Engineer: The target is an SH2 domain-containing protein from placental mammals, and the site mixes leucines and prolines with long, positively charged side chains. How does a helical minibinder cover such a half-greasy, half-polar surface?

The target sequence is QDGSLLGQPWYSGNCDRRAVESALLRLQKDGAYTVRHSSGPQGSQPLTLAVLLRGHVFNVPIRRLDGGRHYALGREGKNHEELFSSVAAMIQHYAKHPLPLVDRHSGGRQLTCLLFPTKP

The starting binder is SLSDLDRSVLELFEAFVEKYAGSDEEGMKHAVEMIRALKQYVSDEVVEEFQRLGSRYFGENFKLPPSDSDLQ

Co-folded model of the target and the binder:
């Protein structure tokens, strides 16, 4: 389960939030993404998906559910949220399906895909 | 006229098809499935642009399949 992350081209492991964001911003390639450890205290949100889109880095929590049998993307509270058996399955899904993101500056919705795996 | 969301979706679709620009049948299948998913967010004007972009990257054989589920 967690061992499947180490070989992935999109897993940045212990790289901290600021380093990840700086790397993505320098890349300037919309849809560039990586998965890093979450920076705050949490039991159910061990990982964060960082995605570059239109000059902004979106940090989307990855929640670990059911004792680690399922994962969900984003904050809790969505109806009919999609569950994944692994983080890798989640990434593969959003590589080929739209991922809605809310722009914190404008409040508007944007759409992207996980197009360019990055390992800062 | 196209909304900001319409333009954002077109930019996404172009980036997606550019990634799969290997011009093989599998890449074209992925592009068609992406269109089916994106249609729910956009105006009908965008659908013509999907066809244009698909033809640009995959050639004149690119065709949108019928999507019965999107008509309801």
């Amino acid at each position: 389960q967690d061992g499947s992350l180490l070989g992935q081209p999109w897993y940045s492991g212990n790289c901290d939030r600021r380093a990840v964001e700086s790397a993505l911003l320098r890349l300037q390639k919309d849809g560039a993404y990586t998965v890093r450890h979450s920076s705050g205290p949490q039991g159910s949100q061990p990982l964060t998906l960082a995605v570059l889109l239109r000059g902004h880095v979106f940090n989307v929590p990855i929640r670990r559910l059911d004792g680690g049998r399922h994962y969900a993307l984003g904050r809790e509270g969505k109806n009919h949220e999609e569950l994944f058996s692994s983080v890798a399955a989640m990434i593969q899904h959003y590589a080929k399906h739209p991922l809605p993101l809310v722009d914190r500056h404008s409040g508007g919705r944007q759409l992207t895909c996980l197009l360019f795996p990055t390992k800062p | 006229s196209l909304s900001d969301l319409d333009r954002s979706v077109l930019e996404l679709f172009e980036a997606f098809v550019e990634k799969y620009a290997g011009s093989d049948e599998e890449g074209m299948k992925h592009a068609v499935e992406m269109i089916r998913a994106l249609k729910q967010y956009v105006s009908d004007e965008v659908v013509e642009e999907f066809q244009r972009l698909g033809s640009r990257y995959f050639g004149e054989n690119f065709k949108l399949p019928p999507s019965d589920s999107d008509l309801q």

Analyst: Every structure and binding verdict here comes from computation rather than measurement. The binder presents its first helix, including positions 5 to 19, and its second, including 30 to 41.

Engineer: Is the target predicted to be bound less tightly after S8D, E11F and A15R? In the first helix, S8 grazes target R54 and L111, E11 salt-bridges R54, and A15 brushes target L115.

Analyst: Yes, far less tightly, by prediction. D8 takes over the salt bridge, F11 meets target D30, and R15 rests on target L115 and F116. These contacts don't explain the loss.

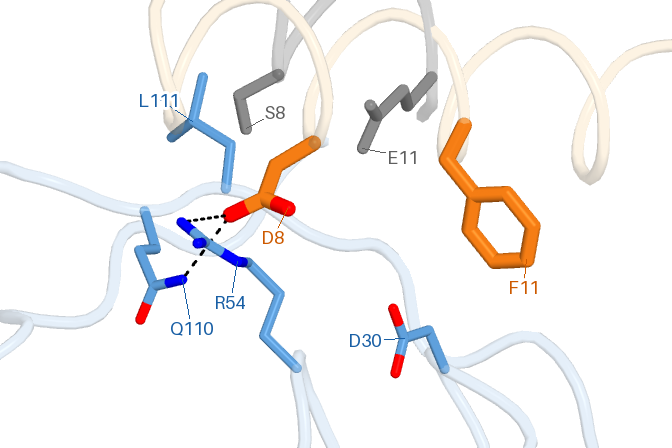
S8D and E11F near target D30, R54 and L111, with old side chains gray, new ones orange and target residues blue. In every panel, a dashed line is a polar contact in that particular model; some don't hold up in repeat predictions, and the text doesn't count them.

Engineer: How would predicted binding shift with E11K, L12K and Y41F? E11 pairs with target R54, L12 sits on target L111, T112 and C113, and Y41 covers target R109 and L111.

Analyst: It is expected to weaken greatly, and no reliable pose emerges. K11 could repel the arginine and K12 could bury a charge, but their effects are inseparable.

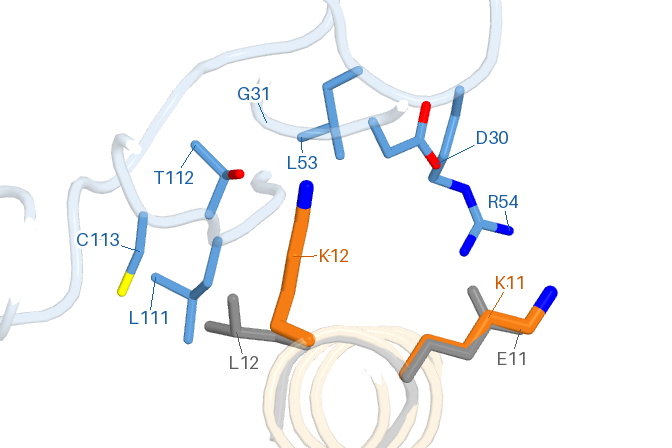
L12K and E11K, laid onto the earlier pose, near target R54, L111 and C113.

Engineer: Are S8T, M34Y and L38T favourable together? S8 is peripheral, M34 lies across target K96, H97, P98 and C113, and L38 also touches P98.

Analyst: Strongly unfavourable in the prediction, with the placement uncertain. Tyrosine may fit poorly where methionine bends, and threonine offers less nonpolar surface than leucine.

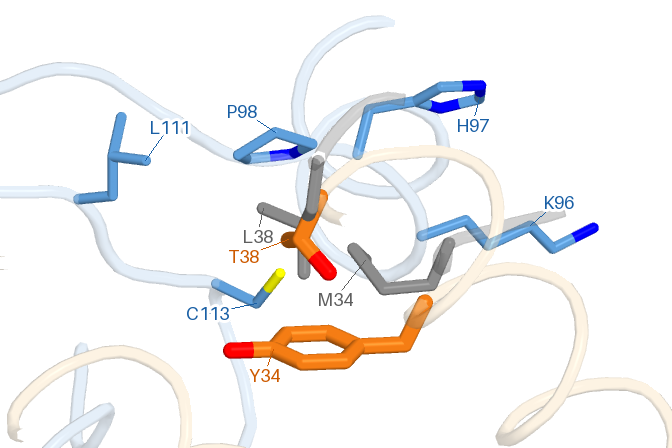
M34Y and L38T near target K96, H97 and P98.

Engineer: Is binding expected to be looser after L5F, M34F and L38M? L5 rests on target L111, while the other two meet target P98.

Analyst: Yes, predicted binding is much looser, without a dependable pose. All three stay hydrophobic, so shape may matter somewhere among them.

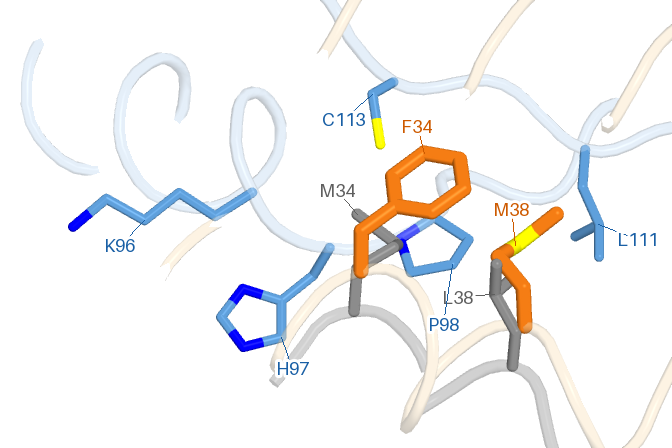
M34F and L38M near target P98, L111 and C113.

Engineer: How would computed binding respond to D4E? D4 has no lasting contact with the target.

Analyst: The prediction is essentially unchanged, so D4 stays. E4 reaches target R54 for a salt bridge, but water competes for exposed charges, which may cancel the gain.

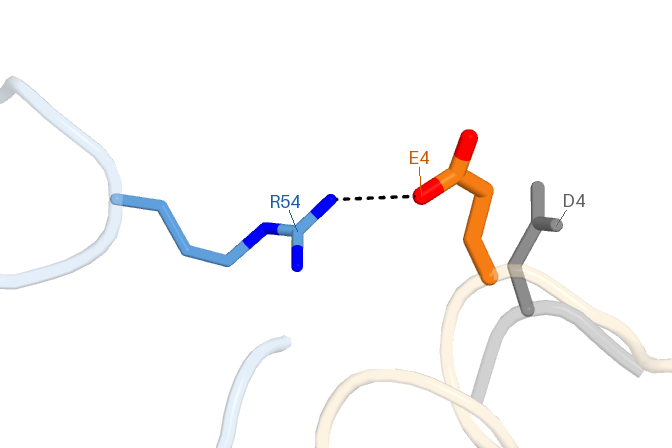
D4E beside target R54.

Engineer: Is H30A favourable or unfavourable? Binder H30 leans on target K96 and hydrogen-bonds to it.

Analyst: Neither; it looks neutral in the model and is not kept. Alanine gives up the contact, suggesting that the hydrogen bond contributes little.

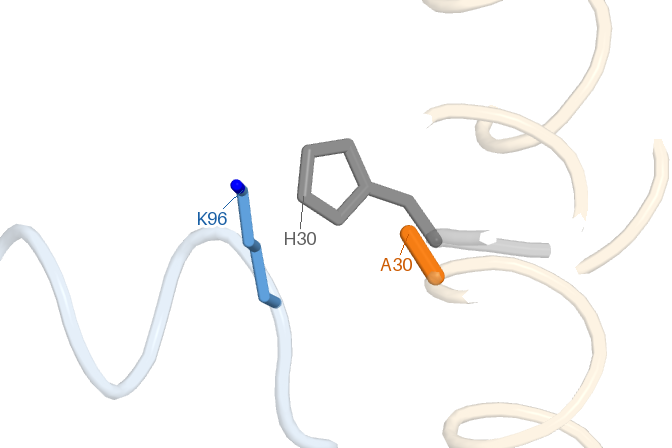
H30A beside target K96.

Engineer: Will the modelled hold loosen with A15R alone? A15 only skims target L115.

Analyst: No, it is predicted to be about equally tight. R15 reaches target D30 without evident benefit. That points toward S8D, E11F or the combination as the first variant's problem.

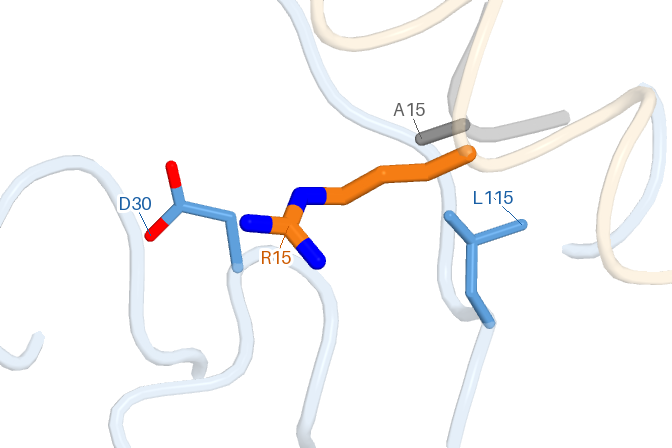
A15R near target D30 and L115.

Engineer: What would L12F, A15K and K19Q do? L12 covers target L111 to C113, A15 skims target L115, and K19 lies against L115, hydrogen-bonding to its backbone.

Analyst: Computed binding falls sharply, and the pose is unresolved. Since position 15 tolerates arginine, crowding at 12 or losing the lysine at 19 seems likelier to blame.

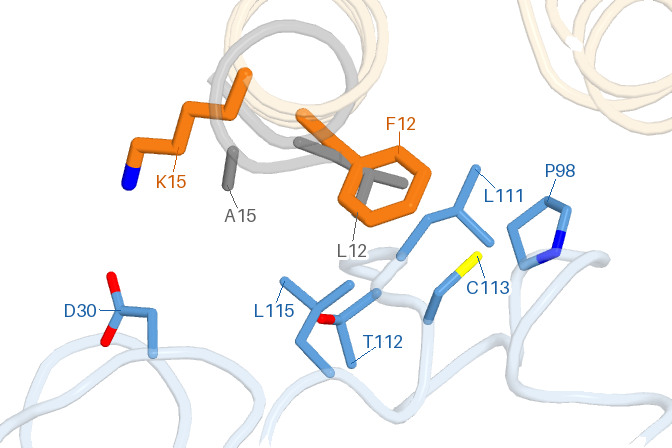
L12F and A15K near target D30, L111, C113 and L115.

Engineer: How do you rate F16Y, K19G and Y41W? F16 presses on target K96, K19 holds target L115, and Y41 spans target R109 and L111.

Analyst: As very unfavourable, by prediction, with no trustworthy arrangement. Glycine removes the side chain at 19 and may loosen the helix, though the enlarged aromatics could contribute.

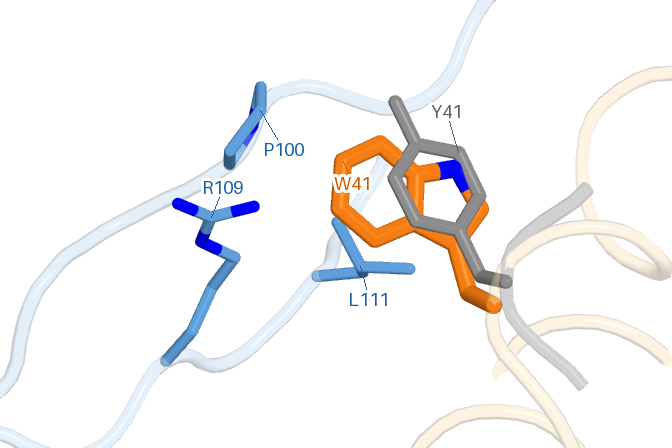
Y41W near target P100, R109 and L111.

Engineer: Will predicted binding be less tight after Y20W, A37F and Y41W? Y20 just reaches target A95 and K96, A37 touches target P98, and Y41 lies over target R109 and L111.

Analyst: Yes, modelled binding weakens. W20 meets target K96, F37 covers P98 and L111, W41 keeps the tyrosine's partners, and F16 gains target C113. However, M34 loses target K96 and H97, and L38 loses P98. The added bulk may lever the second helix away.

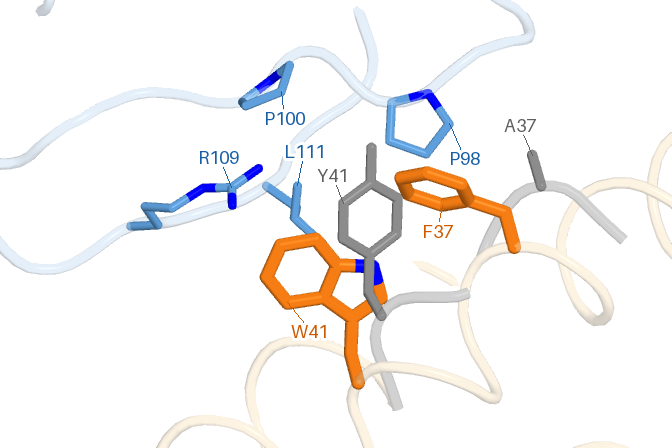
Y41W and A37F near target P98, R109 and L111.

Engineer: How would modelled binding shift with F16L, replacing the ring against target K96?

Analyst: It is predicted to weaken. L16 merely grazes target L115. The binder resettles: L5 forms a backbone hydrogen bond with target R109, R7 meets target R54, and S8 meets target Q110. Meanwhile M34 loses target H97 and P98, and Y41 loses R109. The ring may help seat both helices.

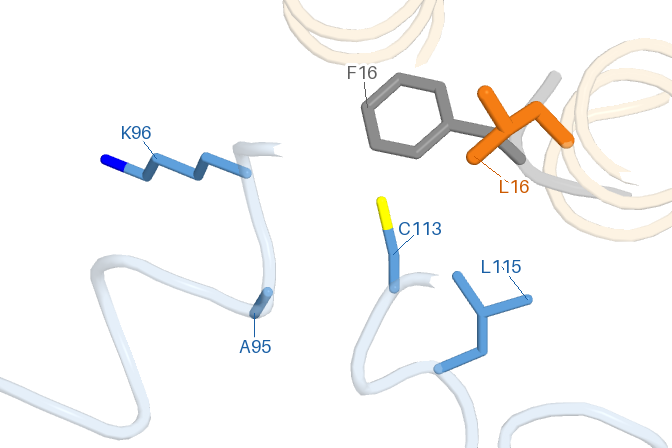
F16L near target K96, C113 and L115.

Engineer: Is L38K favourable? L38 sits against target P98.

Analyst: It is predicted to be highly unfavourable, leaving no credible pose. A charged amine probably suits neither the proline ring nor nearby target R109.

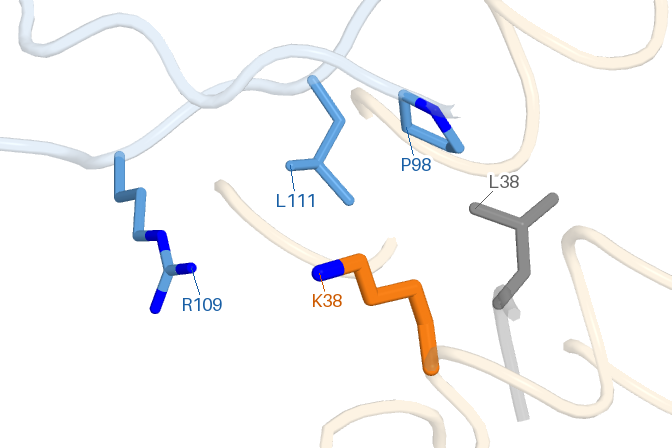
L38K near target P98, R109 and L111.

Engineer: Is the target expected to be held less tightly after L5F alone? L5 contacts target L111.

Analyst: No, more tightly in the prediction, making this the best design so far. F5 has the same partner, and its broader face may cover that leucine better. The earlier loss with L5F therefore probably involves M34F or L38M.

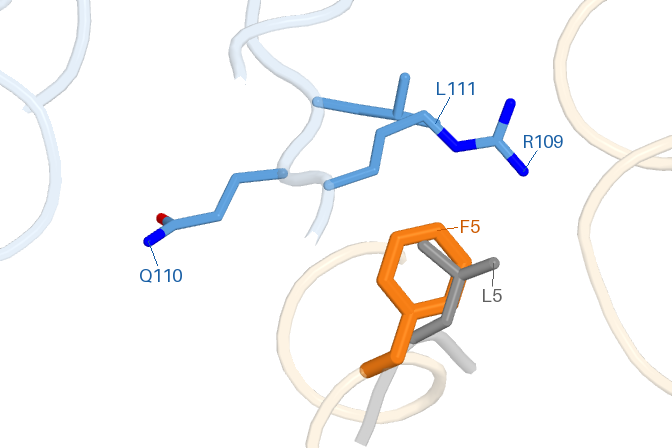
L5F near target R109, Q110 and L111.

Engineer: With F5 carried forward, what would S8Q, A15R and I35L do? S8 brushes target R54, A15 brushes target L115, and I35 makes no steady contact.

Analyst: Binding is expected to weaken. Q8 lies against R54, R15 salt-bridges target D30, and L35 stays clear of the target. The added contacts leave the decline unexplained.

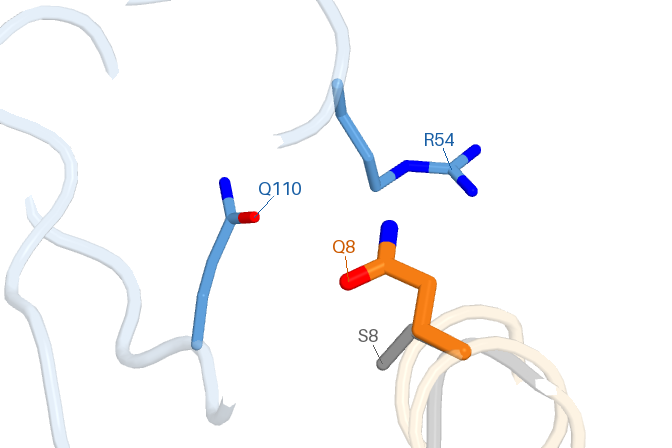
S8Q near target R54 and Q110.

Engineer: Are A15Q, H30K and M34Q favourable? A15 is near target L115, H30 touches target K96, and M34 spans target K96 to P98 and C113.

Analyst: Markedly unfavourable, as computed, and the docking is uncertain. K30 could repel K96, while Q34 would bring an amide into a largely nonpolar contact.

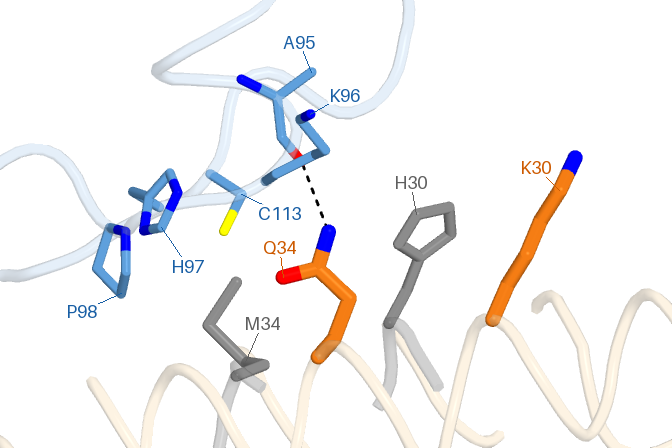
M34Q and H30K near target K96, H97 and P98.

Engineer: Will computed binding loosen after V9I, L12Y and K19N? V9 grazes target L111, L12 covers L111 to C113, and K19 bonds to target L115.

Analyst: Yes, predicted binding drops steeply, with no settled pose. Tyrosine may be too large at 12, and asparagine too short at 19.

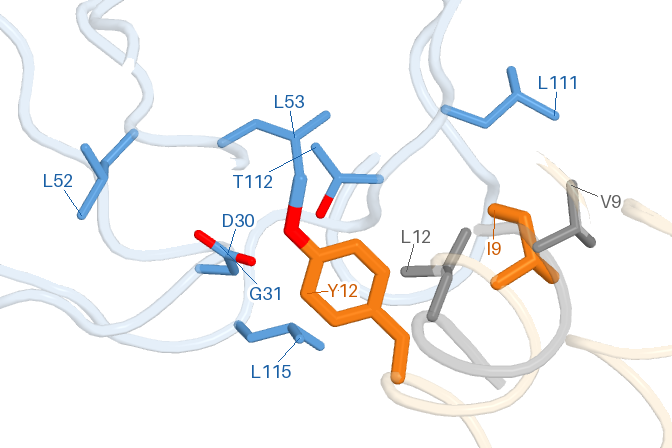
L12Y and V9I near target L111, T112 and L115.

Engineer: How would predicted binding shift with L10I, H30A and A37G? L10 has no steady target contact, H30 touches target K96, and A37 touches target P98.

Analyst: It is expected to strengthen, and all three join F5 in the best design so far. I10 and A30 make no lasting target contact, and G37 only skims P98. Smaller side chains might let the second helix settle, but the contacts don't show why it helps. H30A alone looks neutral on the starting binder, and no single change can be credited.

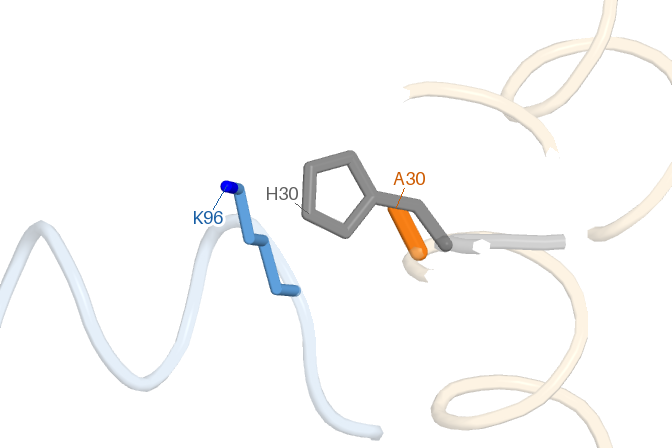
H30A beside target K96.

Engineer: On that background, is M34N favourable? M34 still contacts target K96, H97, P98 and C113.

Analyst: Unfavourable, the model suggests. N34 hydrogen-bonds to the backbone of K96, and L12 regains target C113, but the methionine's broad packing is gone. A polar bond apparently cannot replace it.

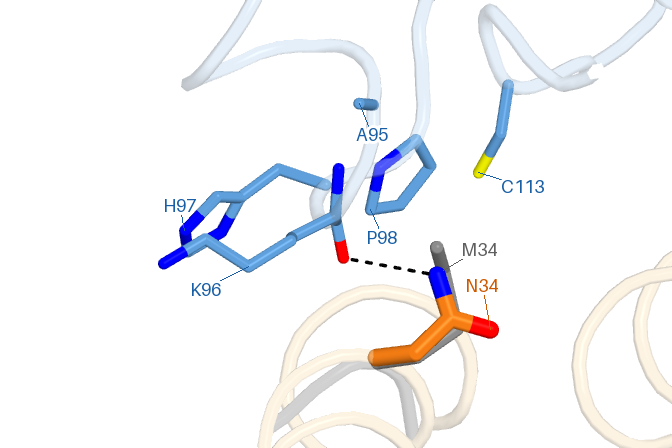
M34N near target K96, H97, P98 and C113.

Engineer: Is the target predicted to be bound less tightly after E11W, L12M and K19R? E11 now only grazes target R54, L12 rests on target L111 and T112, and K19 still holds target L115.

Analyst: Yes, much less tightly by prediction, and the pose is unreliable. The tryptophan may intrude, or positions 12 and 19 may reject even similar side chains.

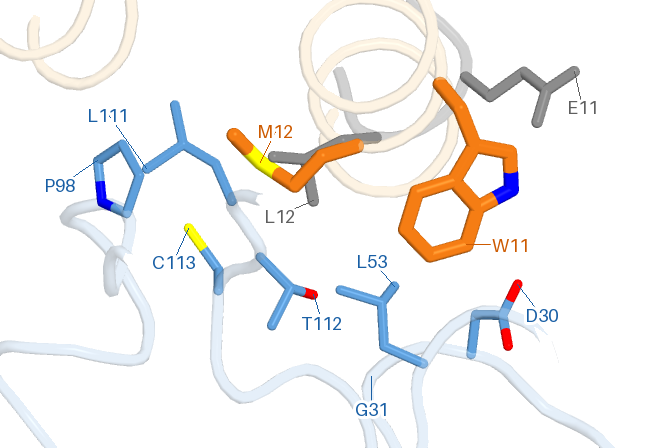
L12M and E11W near target D30, L111 and T112.

Engineer: Which design is best overall?

Analyst: The one carrying L5F, L10I, H30A and A37G. Its predicted binding is far better than the starting binder's, and its interface is modelled with confidence.

Its sequence is SLSDFDRSVIELFEAFVEKYAGSDEEGMKAAVEMIRGLKQYVSDEVVEEFQRLGSRYFGENFKLPPSDSDLQ

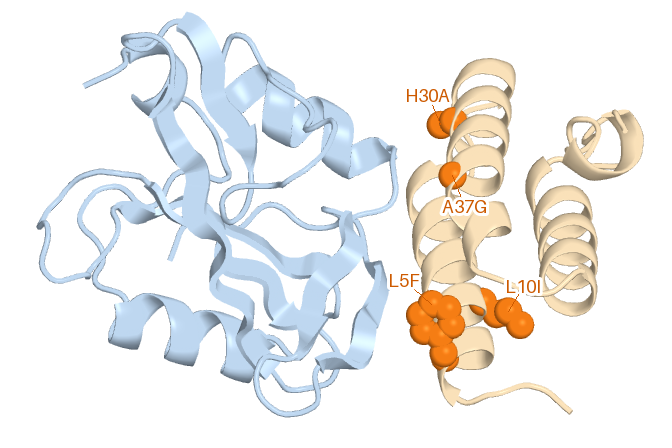
The whole final complex, with the target pale blue, the binder pale orange and side chains that differ from the start as orange spheres.

Engineer: What does this target want from a binder?

Analyst: The predictions favour close, mostly nonpolar packing. On the first helix, that means an aromatic F5 on target L111, L12 on target L111 and T112, and the F16 ring against target K96 and L115. K19 adds a hydrogen bond to the L115 backbone. On the second helix, flexible M34 spreads over target K96, H97, P98 and C113, L38 covers P98, and Y41 lies on target R109 and L111. The case for L12, K19 and Y41 is less direct, since they are only changed in combinations.

The predictions disfavour shrinking F16, a polar residue at 34, a positive charge at 38, and added bulk at 20, 37 and 41 together. Small residues at 30 and 37 are compatible with the best predicted binding, while extra salt bridges around the rim bring no computed gain.